Interviewer: What is the target?

Designer: A histidine phosphatase family protein from Thermoproteota, possibly just one domain of it.

Interviewer: The target sequence is: MAVFALMRHGRAVSRDVAGGDEERWLLPEARVEVELVARVLPFKPSRVYSSPLRRARETAEIVAGVWGSRVEVVEWLAPGRLSCLELRGVELDEVVLVGHNPDLEELLACLTGGRVRLRPGGLAVVEAVEPLESTGTLLELVQPETLRRLVGGGRQA

The starting design, a 66-residue minibinder, is: MKSILERFLDILERLGEEDYGFDEDEVEDLENYYRRYIRRNGLNLDDFDEEMLADVVAEFAEERSQ

Modelled complex:
């Protein structure tokens, strides 16, 4: 039994601004959103795994900074590489995986059998067991816009 | 000078926006989907032309509508 989080990196500058996809960096408002989401994690991450892409690394560093955890960059979180099969044998309990859609949404479907929308900076907490496929329960889904409304006071002005 | 990958990503973006009304988040998902499509089918960038890119966009759009 493992409880772990899947997090989509925060919104980043366009490919044109960064001069290519790999070095796109987080927007300032995305950094604030990621910090808010990280603060509501139901566990202290034992490890924060990150895609090698800059926007994922920056997201992972924010999460790790909130909790005093370590970031580990792994190729199996890069766009197009993550699947249920790729997770088999990974120590998942109390880790955060920072990656990309559609890989993350398809992984959630594989684990839980459900369709879950994950916005930039969004985080899903899942409980699952090996061999992972169809064994998962979605425990929490946290979207940045929900937290922004809460922190912003929810006023109707 | 853009690489072949960046040129193909530009084409995917145009097709997604023009043909399917994709927003920025959907375009990013499409671009990542393309990387996975190549990997899962054992293809190289040299294996693609614009007609094949249009087919990738259509498949992505169909999968999202399920």
């Amino acid at each position: 039994m493992a409880v772990f989080a899947l997090m989509r990196h925060g919104r980043a500058v366009s490919r044109d601004v960064a001069g290519g996809d790999e070095e796109r960096w987080l927007l300032p408002e995305a950094r604030v959103e990621v910090e808010l989401v990280a603060r509501v994690l139901p566990f202290k991450p034992s490890r924060v795994y990150s895609s090698p892409l800059r926007r994922a690394r920056e997201t992972a560093e924010i999460v790790a900074g909130v909790w005093g955890s370590r970031v580990e960059v792994v190729e199996w979180l890069a766009p197009g590489r993550l699947s249920c099969l790729e997770l088999r044998g990974v120590e998942l309990d109390e880790v955060v995986l920072v990656g990309h859609n559609p890989d993350l949404e398809e992984l959630l479907a594989c684990l839980t059998g459900g369709r879950v929308r994950l916005r930039p900076g969004g985080l899903a907490v899942v409980e699952a067991v090996e061999p992972l496929e169809s064994t998962g329960t979605l425990l929490e889904l946290v979207q940045p816009e929900t937290l922004r409304r809460l922190v912003g006071g929810g006023r109707q002005a | 000078m853009k690489s072949i990958l960046e040129r193909f990503l530009d084409i995917l973006e145009r097709l997604g926006e023009e043909d399917y009304g994709f927003d920025e988040d959907e375009v990013e998902d499409l671009e990542n989907y393309y990387r996975r499509y190549i990997r899962r089918n054992g293809l190289n960038l040299d294996d693609f032309d614009e007609e094949m890119l249009a087919d990738v966009v259509a498949e992505f759009a169909e999968e999202r509508s399920q």

Where does it sit?

Designer: Across a patch of target helices and loops. One part is rich in arginine, with Arg8, Arg11, Arg15, Arg24 and Arg55, and also holds His9 and Asp21. Another runs from Pro79 to Arg81 and from His100 to Glu106. Every structure and change in binding here is a prediction, not a measurement. Each candidate is compared with the baseline, the best design so far.

Interviewer: The first candidate has D25Y and S65W. What do those residues touch?

Designer: Asp25, on binder helix 2, forms a salt bridge with target Arg11 and rests against Pro120. Ser65 grazes target Arg115. The pair is expected to reduce affinity. Tyr25 lies against Arg11, Arg119 and Pro120 and hydrogen-bonds to Arg8 through the backbone, while Trp65 finds no lasting partner. The added packing may not repay the lost charge. The baseline stays.

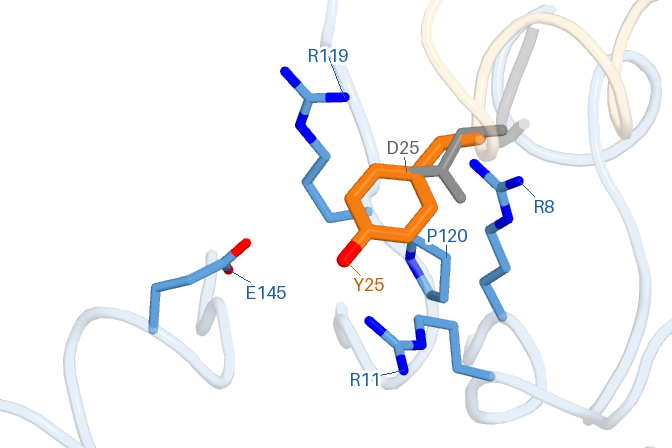
D25Y beside target Arg8, Arg11 and Pro120, with the old side chain gray, the new one orange and target residues blue. In every panel, a dashed line is a polar contact in that particular model; the description keeps to bonds found in a majority of the models.

Interviewer: What about E13Q with D29S?

Designer: Glu13, on binder helix 1, pairs with target Arg15. Asp29, on helix 2, pairs with target Arg8 and touches Asn101, but sits near the like-charged Glu105. Affinity is expected to stay about level, so neither swap is kept. Gln13 still hydrogen-bonds to Arg15, and Ser29 still touches Asn101. Binder Asp25 leaves Arg11 and, along with Glu28, takes up Arg8, which may compensate.

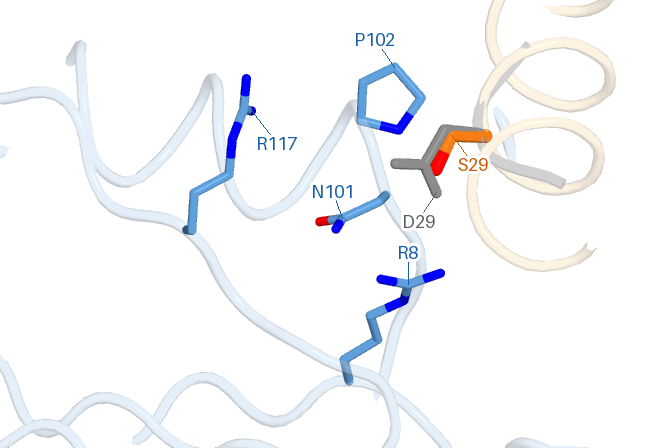
D29S near target Arg8, Asn101 and Pro102.

Interviewer: And D25I, D29M and Q66Y?

Designer: These replace the acids facing target Arg11 and Arg8, plus the terminal glutamine, which has a backbone hydrogen bond with target Arg115. They are expected to reduce affinity sharply. No reliable bound structure emerges, so new contacts are unknown. Putting hydrophobic groups where acids meet arginines is a plausible cause.

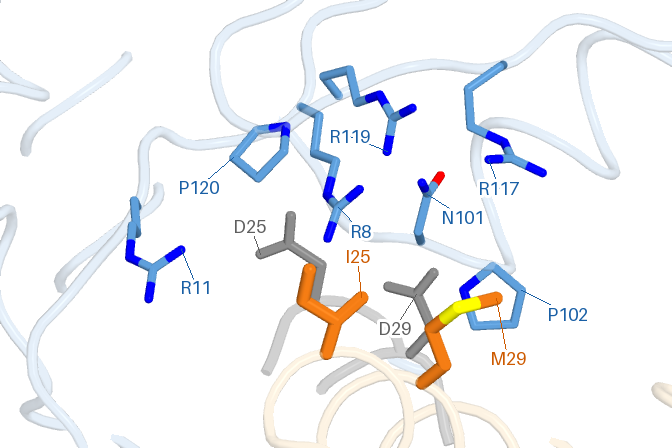
D25I and D29M with target Arg8, Arg11 and Asn101.

Interviewer: Next come L9Q, E28Y, R36V and R64Y.

Designer: Binder Leu9 leans on target Arg15. Glu28 hydrogen-bonds to target His9 and bridges to Arg24 and Arg55. Binder Arg36 touches Gly80 and pairs with Asp103 and Glu106, and binder Arg64 has a backbone hydrogen bond with target Arg115. A large drop in affinity is expected. The binder's placement becomes uncertain, perhaps because salt bridges go on both the basic and acidic sides of the site.

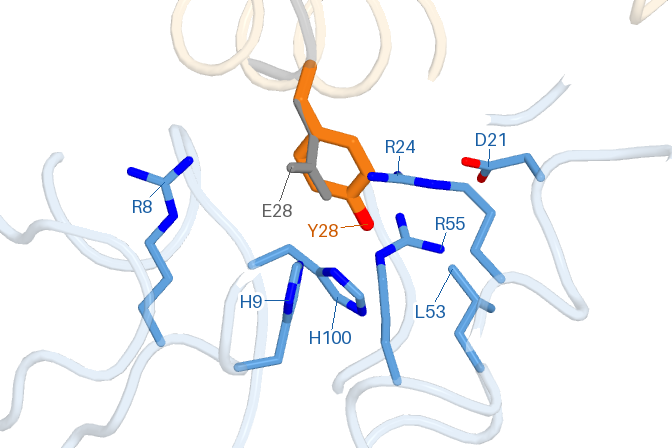
E28Y overlaid on the baseline structure, near target His9, Arg24 and Arg55.

Interviewer: How do L9T and D29E fare?

Designer: They shorten the leucine against target Arg15 and lengthen the acid facing Arg8. Together they are expected to reduce affinity greatly, and the model cannot settle on a binding mode. Keeping the charge at 29 is not enough here, though the lost leucine packing could equally be responsible.

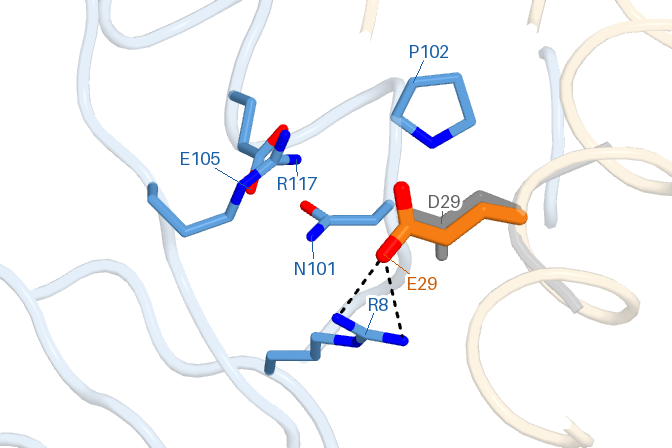
D29E beside target Arg8, Asn101 and Glu105.

Interviewer: Take E28Y with R64E.

Designer: Glu28 is the partner of target His9, Arg24 and Arg55, while binder Arg64 sits near the like-charged target Arg117. Expected affinity falls steeply, with no dependable complex. An acid at 64 ought to suit that neighbor, so suspicion falls on the tyrosine, which cannot balance the arginines around 28.

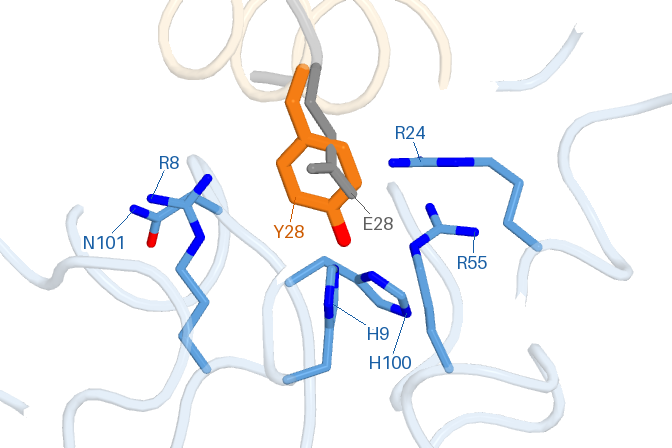
E28Y placed on the baseline structure, with target Arg8, Arg24 and Arg55.

Interviewer: What happens with E13D, E28H and R40K?

Designer: Glu13 pairs with target Arg15, Glu28 with Arg24 and Arg55, and binder Arg40 only brushes target Glu106. This candidate is expected to reduce affinity substantially. Asp13 keeps its salt bridge and Lys40 has no stable contact. His28 touches and hydrogen-bonds to Arg24, but the salt bridges there are gone, the likeliest cost. Binder Glu6 also loses its hydrogen bond to the backbone of target Asp21.

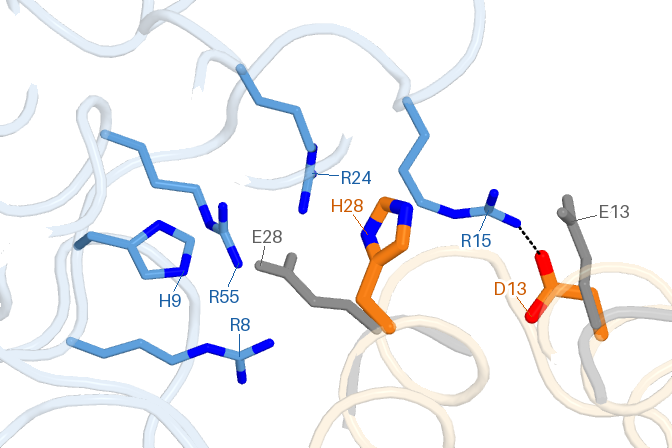
E28H and E13D with target Arg15, Arg24 and Arg55.

Interviewer: And E6V, D25I, E26D and E28F?

Designer: Glu6 holds target Arg15 and the Asp21 backbone, Asp25 and Glu28 face their arginines, and Glu26 has no regular partner. The swaps are expected to reduce affinity severely. The binder has no trustworthy position, probably because so much negative charge leaves a basic surface.

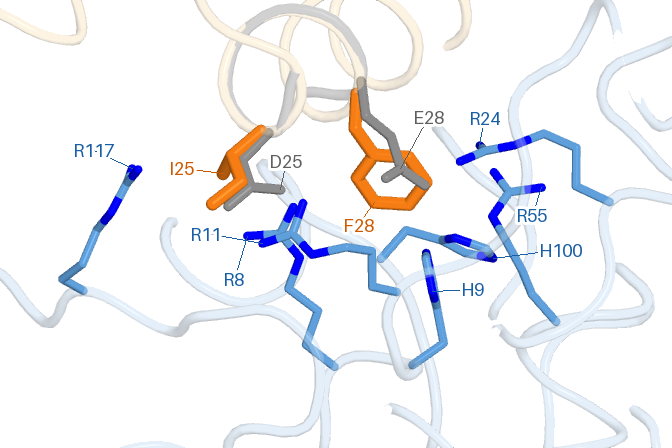
D25I and E28F superimposed on the baseline structure, near target Arg11, Arg24 and Arg55.

Interviewer: Now I4L, L9F, R35Y and R39Y.

Designer: Ile4 is off the interface and Leu9 touches target Arg15. On binder helix 2, Arg35 pairs with target Asp21, and Arg39 presses against target Arg81, positive against positive. The set is expected to enhance affinity and becomes the baseline. Phe9 reaches both Arg15 and Asp21. Tyr35 hydrogen-bonds to Asp21 and rests on Pro79, and Tyr39 lies against Arg81 without the repulsion. Leu4 stays out of contact. Aromatic rings pack well against arginine and proline, which may explain the gain, but no swap is isolated.

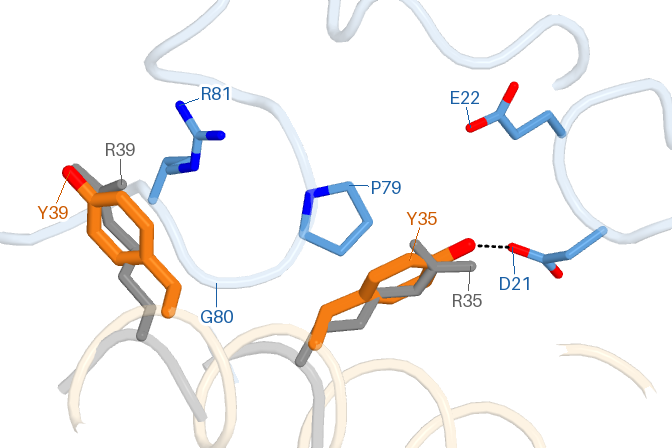
R35Y and R39Y near target Asp21, Pro79 and Arg81.

Interviewer: What do E63Y and R64M do?

Designer: On binder helix 3, Glu63 now has no consistent contact, and Arg64 is near target Arg117. Little change in affinity is expected, so the baseline holds. Tyr63 packs against target Pro102 and Glu106 and hydrogen-bonds to the latter, while Met64 only skims Arg115. The contacts don't explain why this brings no gain.

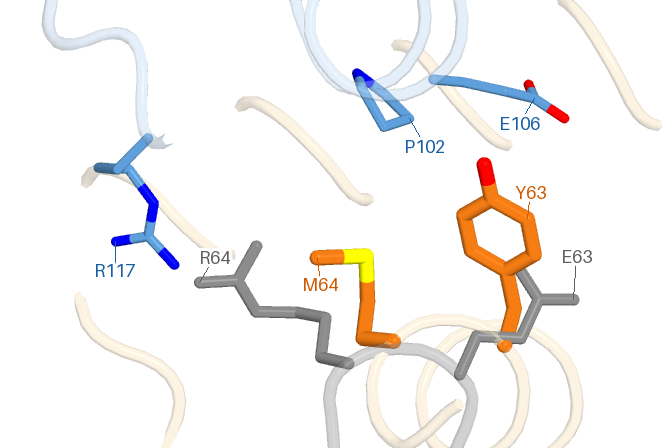
R64M and E63Y with target Pro102, Glu106 and Arg117.

Interviewer: How about E6T, E28Q and Y39Q?

Designer: Glu6 contacts target Arg15, Gly20 and Asp21; Glu28 contacts His9, Arg24 and Arg55; Tyr39 contacts Arg81. Expected affinity drops a long way, and no convincing complex forms. Glutamine has glutamate's shape without its charge, which points to charge mattering at 28, although the other swaps may contribute.

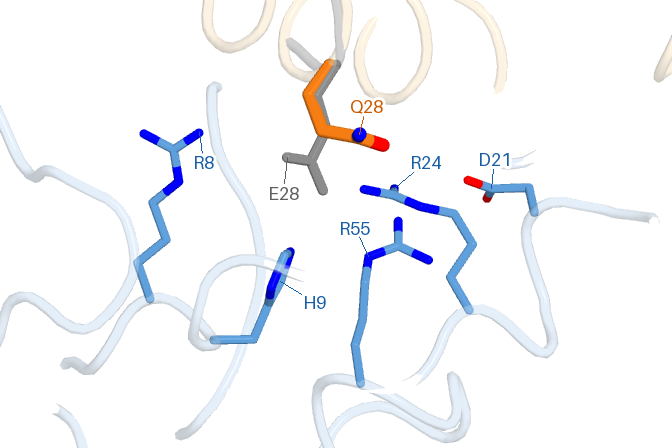
E28Q overlaid on the baseline structure, beside target His9, Arg24 and Arg55.

Interviewer: Then D29Q, Y33F and S65A?

Designer: Asp29 meets target Arg8 and Asn101, Tyr33 rests on target Pro102, and Ser65 makes no lasting contact. These are expected to reduce affinity heavily. The bound arrangement is unresolved, and the old contacts don't reveal which swap is responsible.

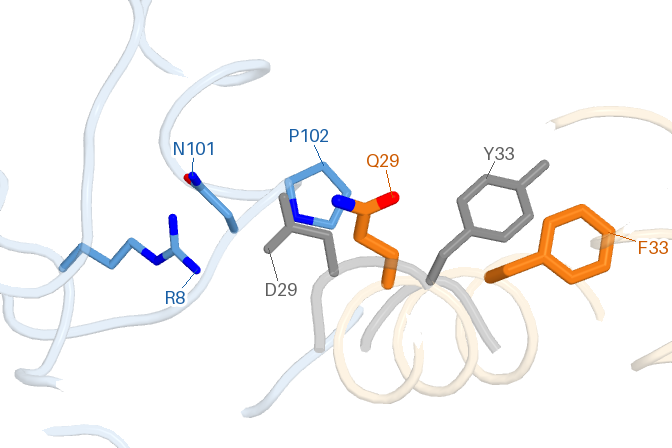
D29Q and Y33F near target Arg8, Asn101 and Pro102.

Interviewer: What if D29Q comes with E63Y?

Designer: Again the acid facing target Arg8 and Asn101 goes, along with the unengaged Glu63. This pairing is expected to enhance affinity, and both swaps enter the baseline. Gln29 keeps touching Asn101, and Tyr63 engages Pro102 and Glu106 as before. Binder Asp25 moves from Arg11 to Arg8, and Glu28 loses its hydrogen bond to His9. Position 29 seems able to give up its charge when neighbors cover Arg8. Each swap also appears in a candidate with no gain, so neither earns sole credit.

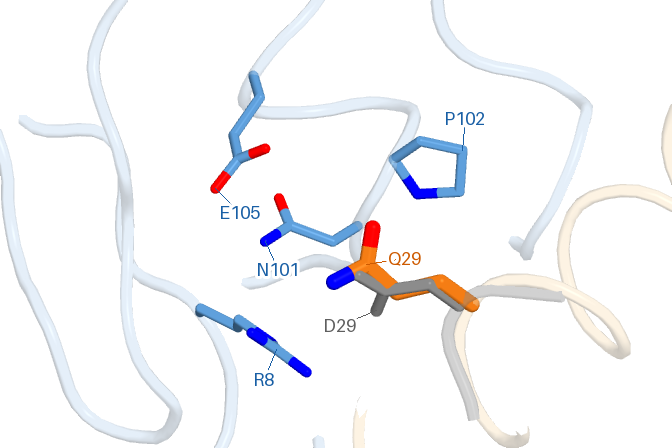
D29Q with target Arg8, Asn101 and Glu105.

Interviewer: Consider E28A, Q29M and E31D.

Designer: Glu28 now bridges to target Arg8, Arg24 and Arg55. Gln29 touches Asn101, and Glu31 pairs with Arg15 close to target Asp21. The candidate is expected to reduce affinity drastically, leaving the binder without a credible placement. Alanine cannot reach or neutralize those arginines, a likely contributor.

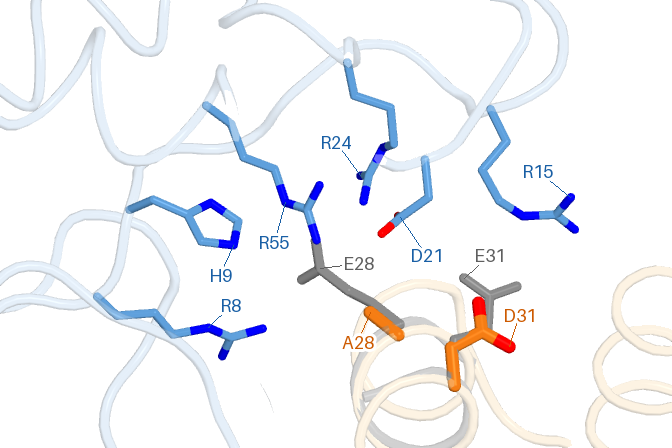
E28A and E31D drawn on the baseline structure, near target Arg15, Arg24 and Arg55.

Interviewer: And F9Y, Q29M and Y35H?

Designer: Phe9 lies against target Arg15 and Asp21, Gln29 against Asn101, and Tyr35 between Asp21 and Pro79. A major loss of affinity is expected, with no reliable structure to inspect. Every candidate with Met29 fares this way, hinting at a preference for a polar residue, but methionine never comes alone.

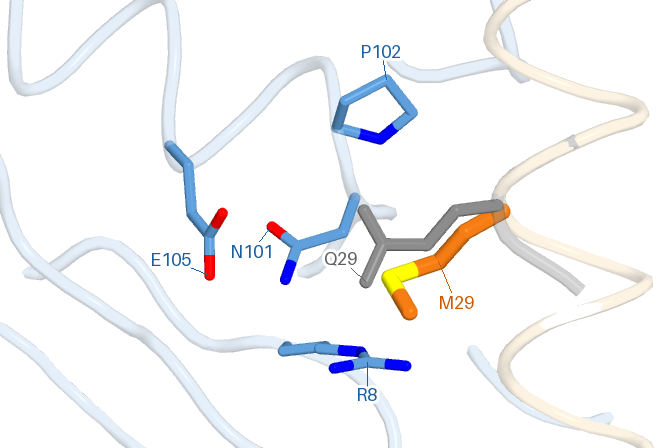
Q29M beside target Arg8, Asn101 and Pro102.

Interviewer: What about R7Q, E31I and D49T?

Designer: Binder Arg7 and Asp49 have no steady hold on the target. Glu31, on helix 2, touches and pairs with target Arg15 but lies near the negative Asp21. The swaps are expected to enhance affinity and are all kept. Ile31 still packs against Arg15, Gln7 and Thr49 remain uninvolved, and binder Lys2 loses its salt bridge to target Asp16. Relieving the repulsion may outweigh the lost ion pairs, since the acids on helix 1 still serve Arg15.

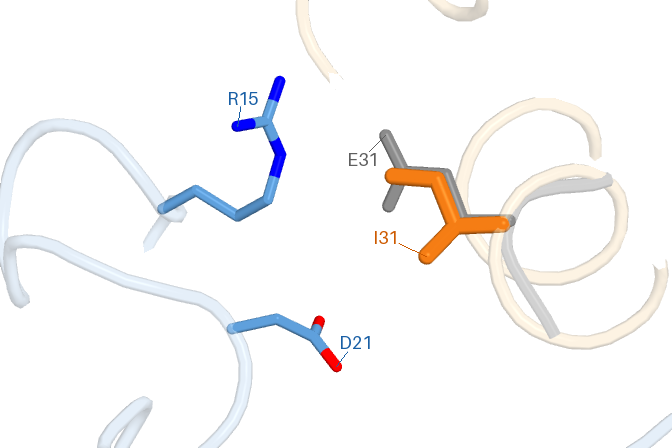
E31I with target Arg15 and Asp21.

Interviewer: Which design is best overall?

Designer: That last one, with I4L, R7Q, L9F, D29Q, E31I, R35Y, R39Y, D49T and E63Y. Its interface is confidently modelled, and its expected affinity is far above the starting design's.

Its sequence is: MKSLLEQFFDILERLGEEDYGFDEDEVEQLINYYYRYIYRNGLNLDDFTEEMLADVVAEFAEYRSQ

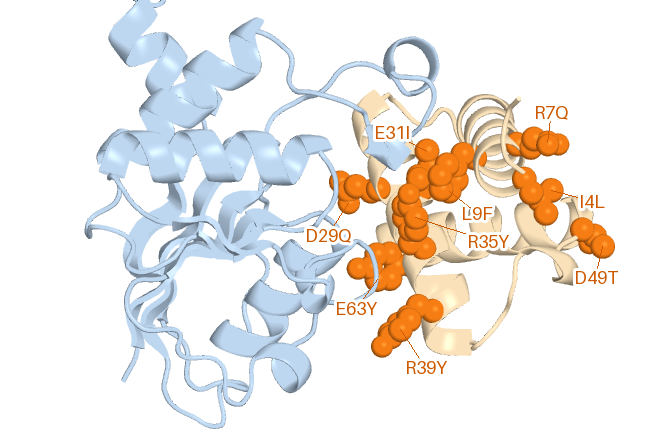
The final complex, with the target pale blue, the binder pale orange and side chains that differ from the start as orange spheres.

Interviewer: So what does this target want?

Designer: The predictions favor acids facing its arginine cluster: above all binder Glu28, against Arg8, Arg24 and Arg55, supported by Asp25. Every candidate replacing Glu28 is expected to lose much affinity, though always with other swaps present. Binder Glu6, Asp10 and Glu13 pair with target Arg15, while Phe9 and Ile31 supply hydrophobic packing.

Across the rest of the site, they favor tyrosines at binder positions 35, 39 and 63, against target Pro79, Arg81 and Pro102. Small or neutral polar residues suit 29, Asn32 hydrogen-bonds to the target's Asn101 backbone, and binder Arg36 matches Asp103 and Glu106.

They disfavor hydrophobic replacements at 25, 28 and 29, and suggest avoiding like charges beside target Asp21 and Arg81.